Interviewer: The target is an HTH cro/C1-type domain-containing protein from Eubacteriales, and the sequence may be one domain of it. The binder is an antibody Fv, with a heavy-chain and a light-chain variable domain.

Target sequence: METITTGKRLKALREDRGLSQSQLAKKADINSRVLQTYEQDDRDIAGAKLKTLLKVCVALECRLEDIVTDDETLALIAAYNRR

Starting design: VH: QVQLPESGPRLVKPSETLSLTCSVSGESISNSLANWTWIRQHPGKGLEWIGNIRYAGNAYYSPSLKTRLTISIDTSKNQFYLRLNSATAADTAVYYCARQRLVFLEIYGYAHIMDVWGQGTTVTVSS VL: DIVMTQSPLSLPVTPGEPASISCRSSQSLLDDDGVNRLDWYLQKPGQSPQLLIYLASVRASGVPDRFSGSGSGTYFTLKISRVEAEDVGVYYCMQSIDLLRTFGQGTKVEIK

Modelled complex:
């Protein structure tokens, strides 16, 4: 049972790509302070507007399922990908 | 089981291009948590990290080789490639491909590990 | 470049006795979460490298508990509590704090 949060997954992906928080925010065209709140788990990025989440995933070269931790949402992502 | 066989010419003449292929089997190369990596080992020496590539095509190179080095990927063939231009005897080595994988951990948060390696292929640069 | 320096470079051992290998880095490997980004690999004769220890002290899957890693910052140690014949090979430390990965020179462990 893995309990890593969406914020920690986001940070892990950002660091794997060699990006600072400000570099990721610039690349994703999102507010740097908002990104900080996602990484700190003050706000769950999985609940952000779809466009915001997608902009971050594109900038990180990752998939939604790399960040999302909720089992129901992961099941919906899997079903969507099978289409 | 994931395997990473390397292939390519074993003898390269000086000034020519060293070209290698890593074929990924047992998983899709389109893995957003993987950095597909080249590492080499000179005769009687240690390991040298050369560079890597993510499935979207973003590559990162060792500064010492960057001017001669291209790493590329073909997701439709499940392969990634090494090209090293202007080869010299100093490029004689065993070349490995490896998967560097981002893993998420309960206690430590995450790690970047090279958990799968190819068998290695010897390339000799000689007249 | 982060320079990784291993000691000793050659380590003859008697089976059943302990072994210790040190690794020193030119820069701290402790990240901003307090995690040491230092890994150990073993290359057995005629084989590819294999992961032994990651994050300084975490054993990879299938690695016997006679292997342990410790250290922090710039100085790290790999210990084998009782060396077995299958433990011969070249041991490498590697830093993973920088995108440009760098290895130590290797420590050759062999039966004397």
């Amino acid at each position: 049972m893995e309990t890593i949060t969406t914020g920690k997954r986001l940070k892990a992906l950002r660091e794997d790509r060699g990006l600072s928080q400000s570099q990721l925010a610039k690349k994703a065209d999102i507010n740097s302070r908002v990104l900080q709140t996602y990484e700190q788990d003050d706000r769950d990025i999985a609940g952000a507007k779809l466009k915001t989440l997608l902009k971050v995933c594109v900038a990180l070269e990752c998939r939604l399922e790399d960040i999302v931790t909720d089992d129901e949402t992961l099941a919906l992502i899997a079903a969507y990908n099978r289409r | 089981q994931v395997q990473l066989p390397e292939s390519g010419p074993r003898l390269v003449k000086p000034s020519e291009t060293l070209s290698l292929t890593c074929s990924v089997s047992g998983e899709s190369i389109s893995n957003s948590l993987a950095n597909w990596t080249w590492i080499r080992q000179h005769p009687g020496k240690g390991l040298e990290w050369i560079g890597n590539i993510r499935y979207a095509g973003n590559a990162y190179y060792s500064p010492s080789l960057k001017t001669r080095l291209t790493i590329s990927i073909d997701t439709s063939k499940n392969q990634f490639y090494l090209r090293l231009n202007s080869a010299t005897a100093a490029d004689t080595a065993v070349y490995y491909c490896a998967r560097q994988r981002l893993v998420f951990l309960e206690i430590y948060g995450y790690a970047h590990i090279m958990d799968v390696w190819g068998q290695g292929t010897t390339v000799t640069v000689s007249s | 470049d982060i320079v990784m320096t291993q000691s000793p470079l050659s380590l003859p051992v008697t089976p059943g006795e302990p072994a210790s290998i040190s690794c020193r880095s030119s820069q701290s490997l402790l990240d901003d979460d307090g995690v040491n980004r230092l890994d150990w690999y073993l290359q057995k004769p005629g084989q590819s490298p294999q992961l032994l220890i990651y994050l300084a002290s975490v054993r990879a899957s299938g690695v016997p508990d006679r292997f342990s890693g410790s250290g922090s910052g710039t100085y790290f140690t790999l210990k084998i509590s009782r060396v077995e014949a299958e433990d011969v090979g070249v041991y490498y430390c590697m830093q993973s704090i920088d995108l440009l990965r760098t290895f130590g020179q290797g420590t050759k462990v062999e039966i004397k």

Where does the antibody sit, and how firm is the evidence?

Designer: All structures and binding results discussed here are computed; none is measured. Numbering is sequential along each chain. The modelled site combines helix residues (R9, K11, A12, L13, E15, D16, R17, D66) with loop residues (E2, T3, I4, G18, E61, C62, R63). It is a small apolar patch around I4, A12 and L13, ringed by charges of both signs. In the starting model, heavy-chain L102 and F104 cover the patch, heavy-chain R54 pairs with the target's E61, and light-chain D32 and D33 pair with its K11. This design is the first reference.

Interviewer: After the heavy-chain N35Y/L102Y mutations, is the predicted binding to the target going down?

Designer: Yes, it goes down, and by a wide margin in the model, so the reference stays. In the reference, N35 in CDR-H1 hydrogen-bonds to the target's D16, and L102 in CDR-H3 packs on its A12 and L13. The variant's placement is too uncertain to read new contacts. One inference is that tyrosine, larger and more polar than leucine, suits the apolar spot under 102 poorly, but the two mutations aren't separated.

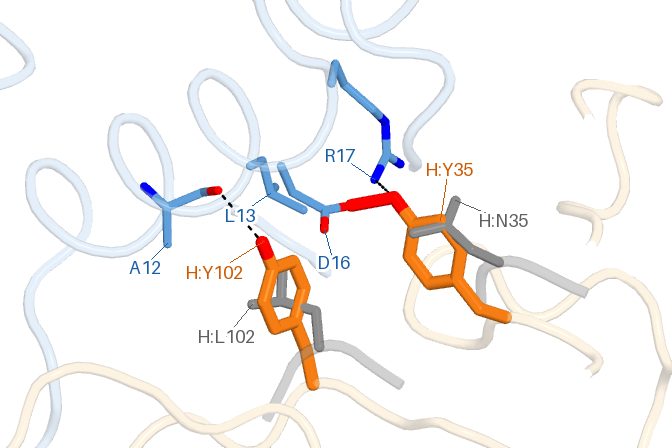
Heavy-chain N35Y/L102Y, with old side chains gray, new ones orange, and the target's A12, L13, D16 and R17 blue. In every panel, a dashed line is a polar contact in that particular model; the description keeps to bonds found in a majority of the models.

Interviewer: Claim: the heavy-chain S32K/light-chain L99I variant is predicted to bind better than the reference. Agree or disagree?

Designer: Disagree; it is predicted to bind far worse, and the reference is kept. Heavy-chain S32 in CDR-H1 hydrogen-bonds to the target's R17 through its backbone, also hydrogen-bonds to D66 and packs on C62. Light-chain L99 in CDR-L3 packs on G18. The model settles on no reliable arrangement for the variant. Lysine is much longer than serine and positively charged, so it may crowd a spot near R17, though L99I changes at the same time.

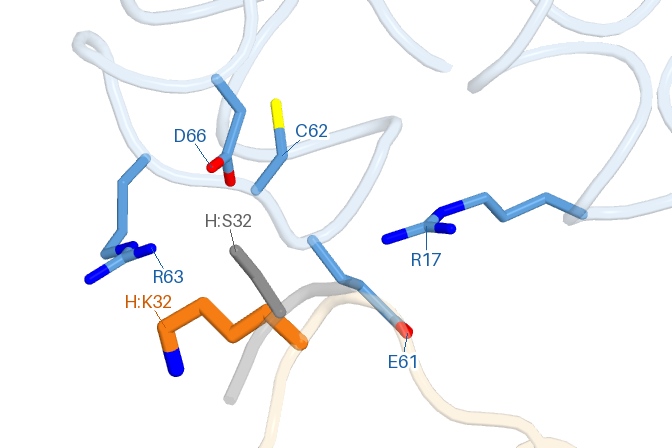
Heavy-chain S32K beside the target's R17, E61, C62, R63 and D66.

Interviewer: In the computational model, do heavy-chain R54L/A56T and light-chain A60F together tighten or loosen the complex with the target?

Designer: They tighten the modelled complex, and this variant becomes the reference. In CDR-H2, R54 makes a salt bridge with the target's E61 but also sits close to R17, a like charge. L54 gives up the salt bridge and packs on both residues. A56 only grazes E61, whereas T56 hydrogen-bonds to it and packs on it. Heavy-chain Y55 gains packing on R63. Light-chain residue 60, in CDR-L2, has no steady contact before or after. Threonine's added polar group plausibly helps beside E61, but the gain belongs to the set.

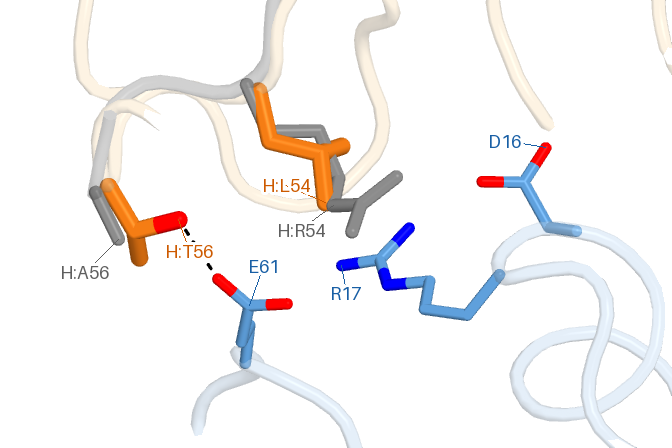
Heavy-chain R54L/A56T beside the target's D16, R17 and E61.

Interviewer: After the heavy-chain L54R/Y60N/E106V mutations, is the predicted binding going down?

Designer: No, it stays about level, so the reference is unchanged. R54 restores the salt bridge with the target's E61 and the like-charge closeness to R17. Residue 60, in CDR-H2, has no steady contact either way. In CDR-H3, E106 makes a backbone hydrogen bond to T3, while V106 packs on E2 and T3 instead. Light-chain L99 loses its packing on G18. Gains and losses may roughly cancel, which is an inference about the trio, not a verdict on any member.

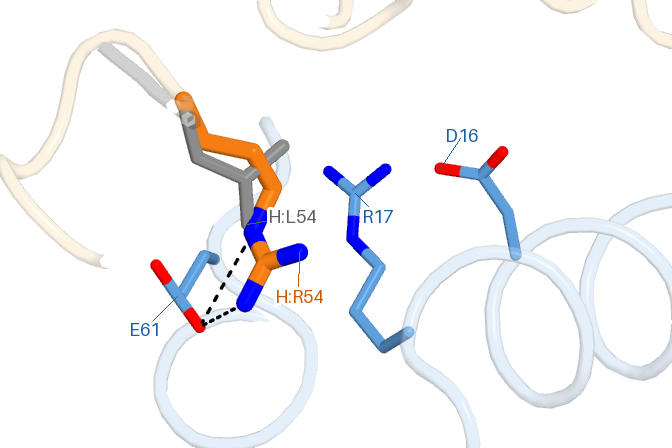
Heavy-chain L54R beside the target's D16, R17 and E61.

Interviewer: Claim: the heavy-chain E106I/I113L variant is predicted to bind better than the reference. Agree or disagree?

Designer: Agree, it is predicted to bind better, and it becomes the reference. E106 loses its backbone hydrogen bond to the target's T3, and I106 packs on T3 instead. Residue 113, also in CDR-H3, has no steady contact before or after. Heavy-chain L102 gains packing on D16. An uncharged, apolar side chain at 106 may suit this edge, but V106 also packed there without a gain in its own set, so the contacts only partly explain the result.

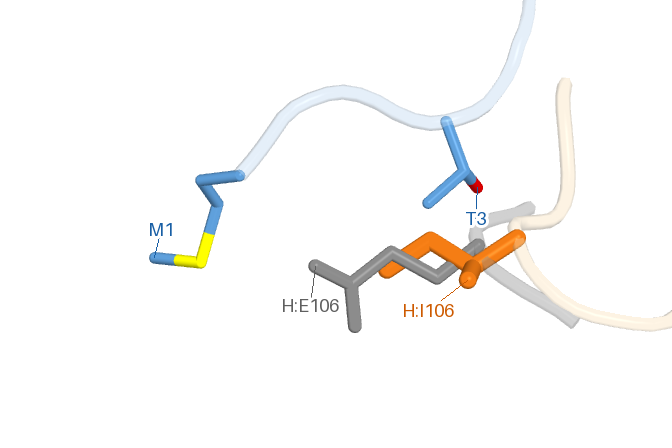
Heavy-chain E106I beside the target's M1 and T3.

Interviewer: In the computational model, does heavy-chain S32A/L102M/I106N tighten or loosen the complex?

Designer: It loosens the modelled complex, and the reference stays. A32 keeps the backbone hydrogen bond to the target's R17 and packs on C62, but the hydrogen bond to D66 is gone. M102 packs on A12, L13 and D16, just as L102 does. N106 drops the packing on T3 and only brushes M1, E2 and I4. Elsewhere, heavy-chain L33 no longer packs on D66, nor H112 on D16, while light-chain L99 gains packing on R17. Alanine's lack of a polar side-chain group plausibly accounts for the lost D66 bond, but not necessarily for the whole decline.

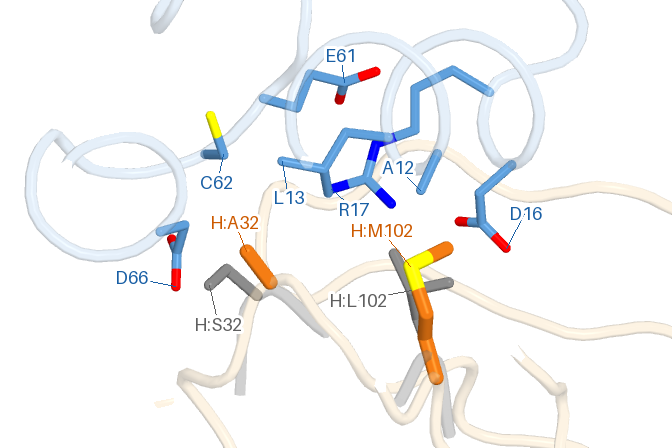
Heavy-chain S32A/L102M beside the target's A12, L13, D16, R17, E61, C62 and D66.

Interviewer: After the heavy-chain Y110R and light-chain L99F mutations, is the predicted binding going down?

Designer: Yes, it goes down a great deal in the model, and the reference remains. Y110 in CDR-H3 packs on the target's A12 and E15 and hydrogen-bonds to E15. R110 still packs on A12 and makes a salt bridge with E15, which looks favorable on paper. F99 merely skims D16, R17 and G18, where L99 packed on G18. Light-chain D31 is no longer close to E15. These contacts don't explain so large a drop, and the pair isn't separated.

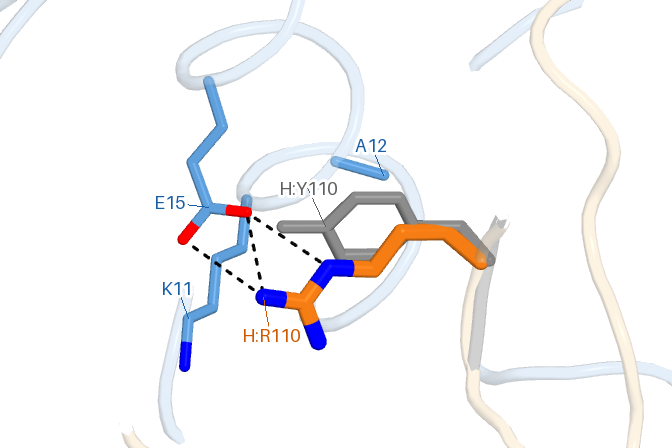
Heavy-chain Y110R beside the target's K11, A12 and E15.

Interviewer: Claim: the heavy-chain N35K/N58T/H112T variant is predicted to bind better than the reference. Agree or disagree?

Designer: Agree, the model has it binding better, and it becomes the reference. N35 makes one hydrogen bond to the target's D16. K35 hydrogen-bonds to D16's backbone, packs on the residue and forms a salt bridge with it. T58, in CDR-H2, keeps the hydrogen bond and packing that N58 had with E61. In CDR-H3, T112 only grazes D16, where H112 hydrogen-bonded and packed. Lysine's positive charge opposite an aspartate is the likeliest source of the gain, though that remains an inference from a triple change.

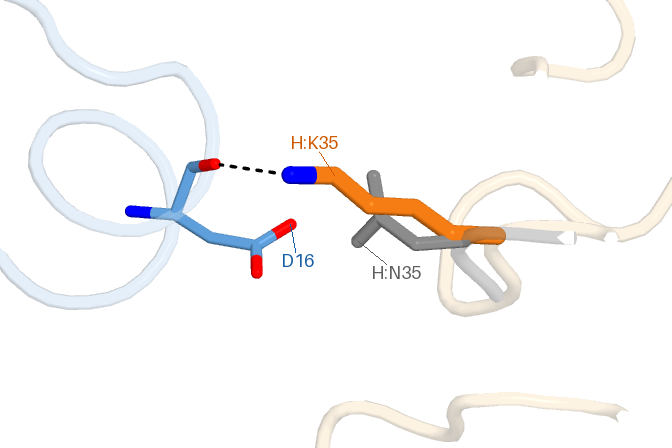
Heavy-chain N35K beside the target's D16.

Interviewer: In the computational model, does heavy-chain L33F/L54D/F104A tighten or loosen the complex?

Designer: It loosens the modelled complex severely, so the reference stands. L33 in CDR-H1 packs on the target's D66, L54 packs on R17 and E61, and F104 in CDR-H3 packs on I4, R9 and A12. The variant's pose is too doubtful to show what replaces them. F104A swaps a large aromatic side chain for a very small one, which plausibly uncovers the apolar patch. L54D also puts a negative charge near E61, so the blame can't be assigned.

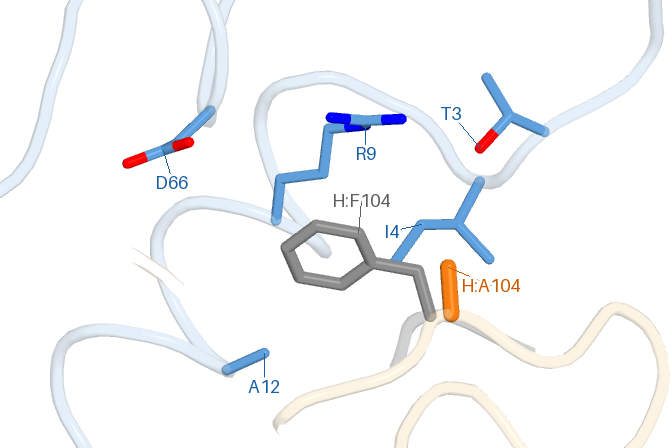
Heavy-chain F104A, laid onto the earlier design's pose, beside the target's T3, I4, R9, A12 and D66.

Interviewer: After the heavy-chain K35Q/T56R/L102N mutations, is the predicted binding going down?

Designer: Yes, it is predicted to go down steeply, and the reference is retained. At stake are K35's salt bridge with the target's D16, T56's hydrogen bond to E61, and L102's packing on L13 and D16. The model offers no trustworthy position for the new side chains. Glutamine carries no charge to answer D16, and asparagine is more polar than leucine beside L13. Both are plausible reasons, but neither is isolated.

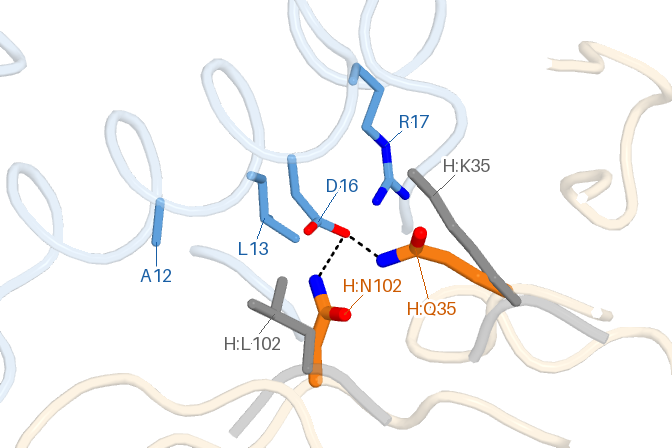
Heavy-chain K35Q/L102N beside the target's A12, L13, D16 and R17.

Interviewer: Claim: the heavy-chain S32Y/T58R/G109I variant is predicted to bind better than the reference. Agree or disagree?

Designer: Disagree; it is predicted to bind far worse, and the reference holds. Y32 keeps the backbone hydrogen bond to the target's R17 and a hydrogen bond to D66, and packs on D66 rather than C62. R58 gains a salt bridge with E61 but comes close to K27, a like charge. Residue 109, in CDR-H3, goes from grazing I4 to no steady contact. Heavy-chain Y60 picks up R17 and Y108 picks up K8, while S30 and Y55 lose R63 and L33 loses D66. Tyrosine's bulk may disturb the neighboring contacts, but that is only an inference.

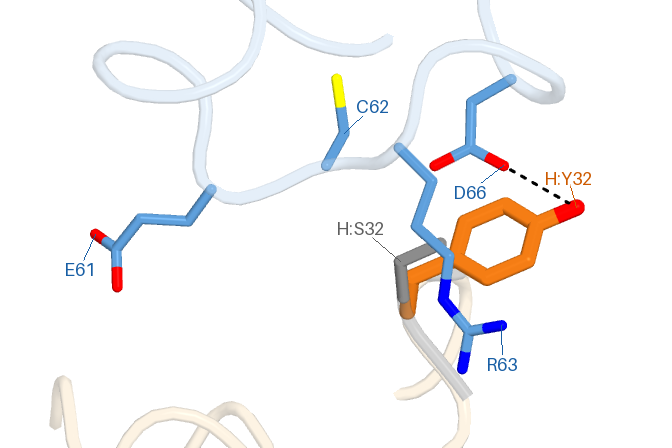
Heavy-chain S32Y beside the target's E61, C62, R63 and D66.

Interviewer: In the computational model, does heavy-chain N31I/L54R/F104V tighten or loosen the complex?

Designer: It loosens the modelled complex, and the reference stays put. Residue 31, in CDR-H1, just grazes the target's R63 either way. R54 regains the salt bridge with E61 along with the closeness to R17. V104 packs on I4, K8 and R9, losing A12. Heavy-chain K35 stops packing on D16, and light-chain D32 loses its salt bridge with K11. Valine is smaller than phenylalanine and plausibly covers the apolar patch less well.

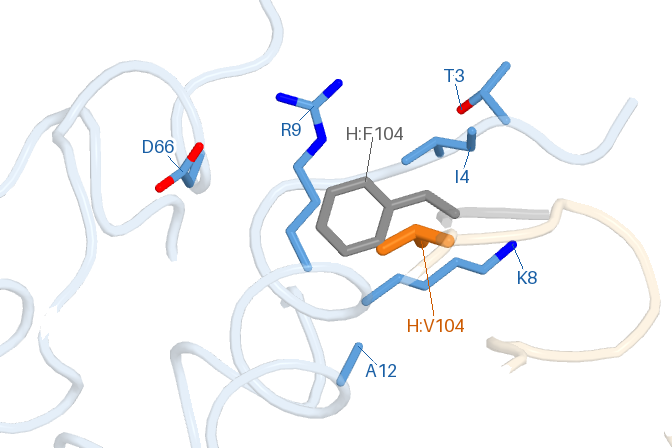
Heavy-chain F104V beside the target's T3, I4, K8, R9, A12 and D66.

Interviewer: After the heavy-chain T58K/I106W and light-chain D32F mutations, is the predicted binding going down?

Designer: Yes, it goes down in the model, and the reference is unchanged. K58 still packs on the target's E61 but loses the hydrogen bond. W106 packs on E2 as well as T3, so the broader contact brings no net gain here. In CDR-L1, F32 has no steady contact, where D32 made a salt bridge with K11. Heavy-chain L54 also stops packing on E61. Phenylalanine has no charge to offer K11, a plausible part of the loss.

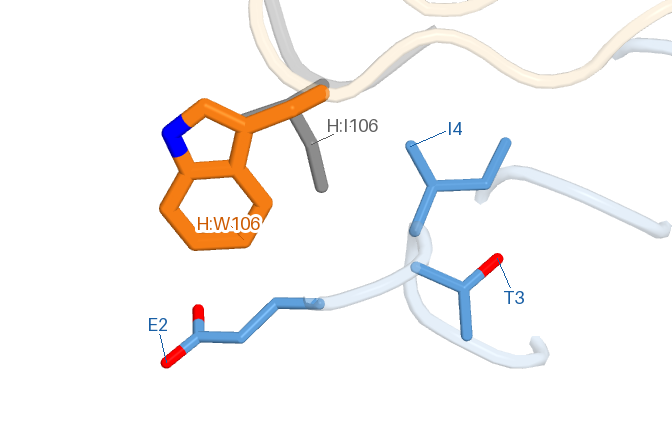
Heavy-chain I106W beside the target's E2, T3 and I4.

Interviewer: Claim: the heavy-chain L102N/light-chain D33Q variant is predicted to bind better than the reference. Agree or disagree?

Designer: Disagree; the model puts it far behind, and the reference stays. N102 hydrogen-bonds to the target's D16 but gives up L102's packing on L13 and D16. In CDR-L1, Q33 only brushes K8 and K11, where D33 made a salt bridge with K11. Heavy-chain F104 loses A12, Y110 loses its packing on E15, and light-chain D31 moves out of E15's reach. Losing an apolar side chain and a negative charge together plausibly weakens both sides of the site.

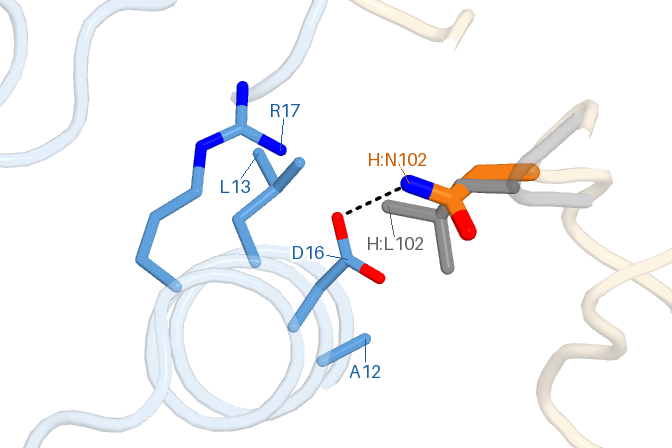
Heavy-chain L102N beside the target's A12, L13, D16 and R17.

Interviewer: In the computational model, does heavy-chain S30N/Y55T tighten or loosen the complex?

Designer: Neither; the modelled complex comes out about equal, and the reference is kept. N30 in CDR-H1 keeps the backbone hydrogen bond to the target's R63 and adds another hydrogen bond to it. T55 in CDR-H2 has no steady contact, where Y55 packed on R63. The added bond may offset the lost packing, though the pair can't show that directly.

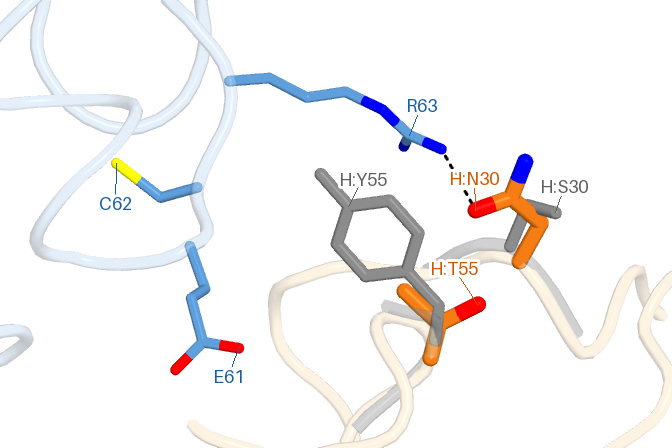
Heavy-chain S30N/Y55T beside the target's E61, C62 and R63.

Interviewer: After the heavy-chain S32R/T56R/Y110L mutations, is the predicted binding going down?

Designer: Yes, it is predicted to fall sharply, and the reference stays. S32 touches the target's R17, C62 and D66, T56 holds E61, and Y110 packs on A12 and E15 with a hydrogen bond to E15. The variant's geometry is too unsure to interpret. Leucine can't make Y110's side-chain hydrogen bond, and two arginines add bulk and charge near R17 and R63. Any of these might matter.

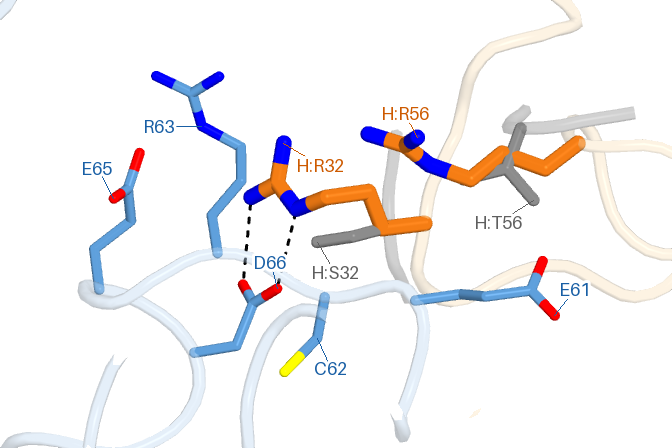
Heavy-chain S32R/T56R beside the target's E61, C62, R63, E65 and D66.

Interviewer: Claim: the heavy-chain S32W/light-chain D32Q/L99D variant is predicted to bind better than the reference. Agree or disagree?

Designer: Disagree; it is predicted to bind far worse, so the reference survives. W32 keeps the backbone hydrogen bond to the target's R17 and packs on E61, C62 and R63, but loses D66. Light-chain Q32 has no steady contact, so the salt bridge with K11 goes, and D99 only grazes E15 and G18. Heavy-chain K35 loses its salt bridge with D16, while S30 and Y55 lose R63. Replacing leucine with a negative charge near E15 is plausibly unfavorable, but three changes are tangled here.

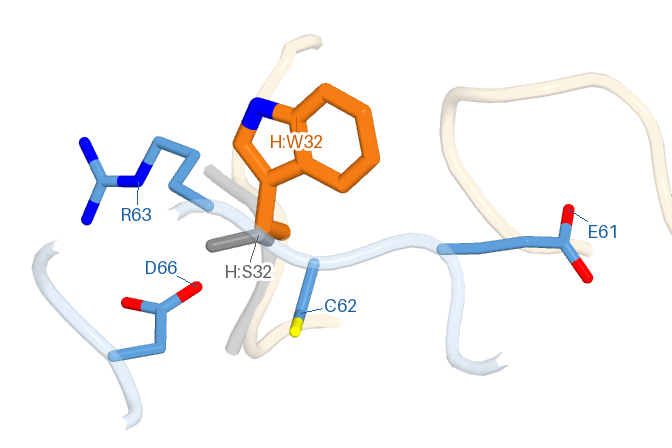
Heavy-chain S32W beside the target's E61, C62, R63 and D66.

Interviewer: Which design is the overall best, and what separates it from the start?

Designer: It is the variant that became the reference with N35K/N58T/H112T. It also carries heavy-chain R54L/A56T/E106I/I113L and light-chain A60F, and it is predicted to bind far better than the starting design.

Final design: VH: QVQLPESGPRLVKPSETLSLTCSVSGESISNSLAKWTWIRQHPGKGLEWIGNILYTGTAYYSPSLKTRLTISIDTSKNQFYLRLNSATAADTAVYYCARQRLVFLIIYGYATLMDVWGQGTTVTVSS VL: DIVMTQSPLSLPVTPGEPASISCRSSQSLLDDDGVNRLDWYLQKPGQSPQLLIYLASVRFSGVPDRFSGSGSGTYFTLKISRVEAEDVGVYYCMQSIDLLRTFGQGTKVEIK

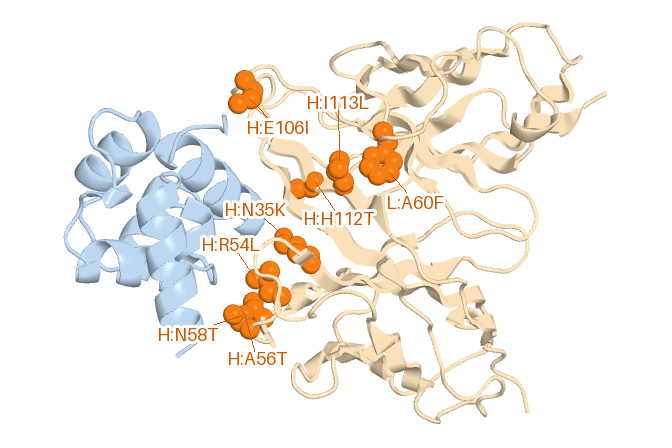
The whole final complex, with the target pale blue, the binder pale orange, and the side chains that differ from the start as orange spheres.

Interviewer: What does this target want from a binder?

Designer: The predictions favor an apolar core with matched charges around it. In the heavy chain, that means leucine at 102 and phenylalanine at 104 over the target's I4, A12 and L13. Every replacement tried at either position sits in a weaker set, including the closely related L102M. Tyrosine at 110 also looks worth keeping, since arginine and leucine both appear in much weaker sets.

Opposite D16, lysine at heavy-chain 35 is favored over asparagine, while tyrosine and glutamine fall in poor company. Opposite K11, light-chain D32 and D33 look valuable, as each set that removes one of those negative charges loses ground. Light-chain L99 is best left alone on present evidence.

Facing E61, threonine at heavy-chain 56 and 58 does well, and the sets placing arginine or lysine there do worse, despite the opposite charge. At 54, leucine and arginine aren't clearly separated. Serine at 32 should stay small and polar: alanine, lysine, arginine, tyrosine and tryptophan all come in weaker sets. At 106, isoleucine is favored, with asparagine and tryptophan in weaker sets. Positions 30 and 55 look more tolerant.

The main things to avoid are polar replacements in the apolar core, bulk at 32, and loss of the charges facing D16 and K11. Most of these mutations were modelled in groups, so each lesson is a lean, not a proof.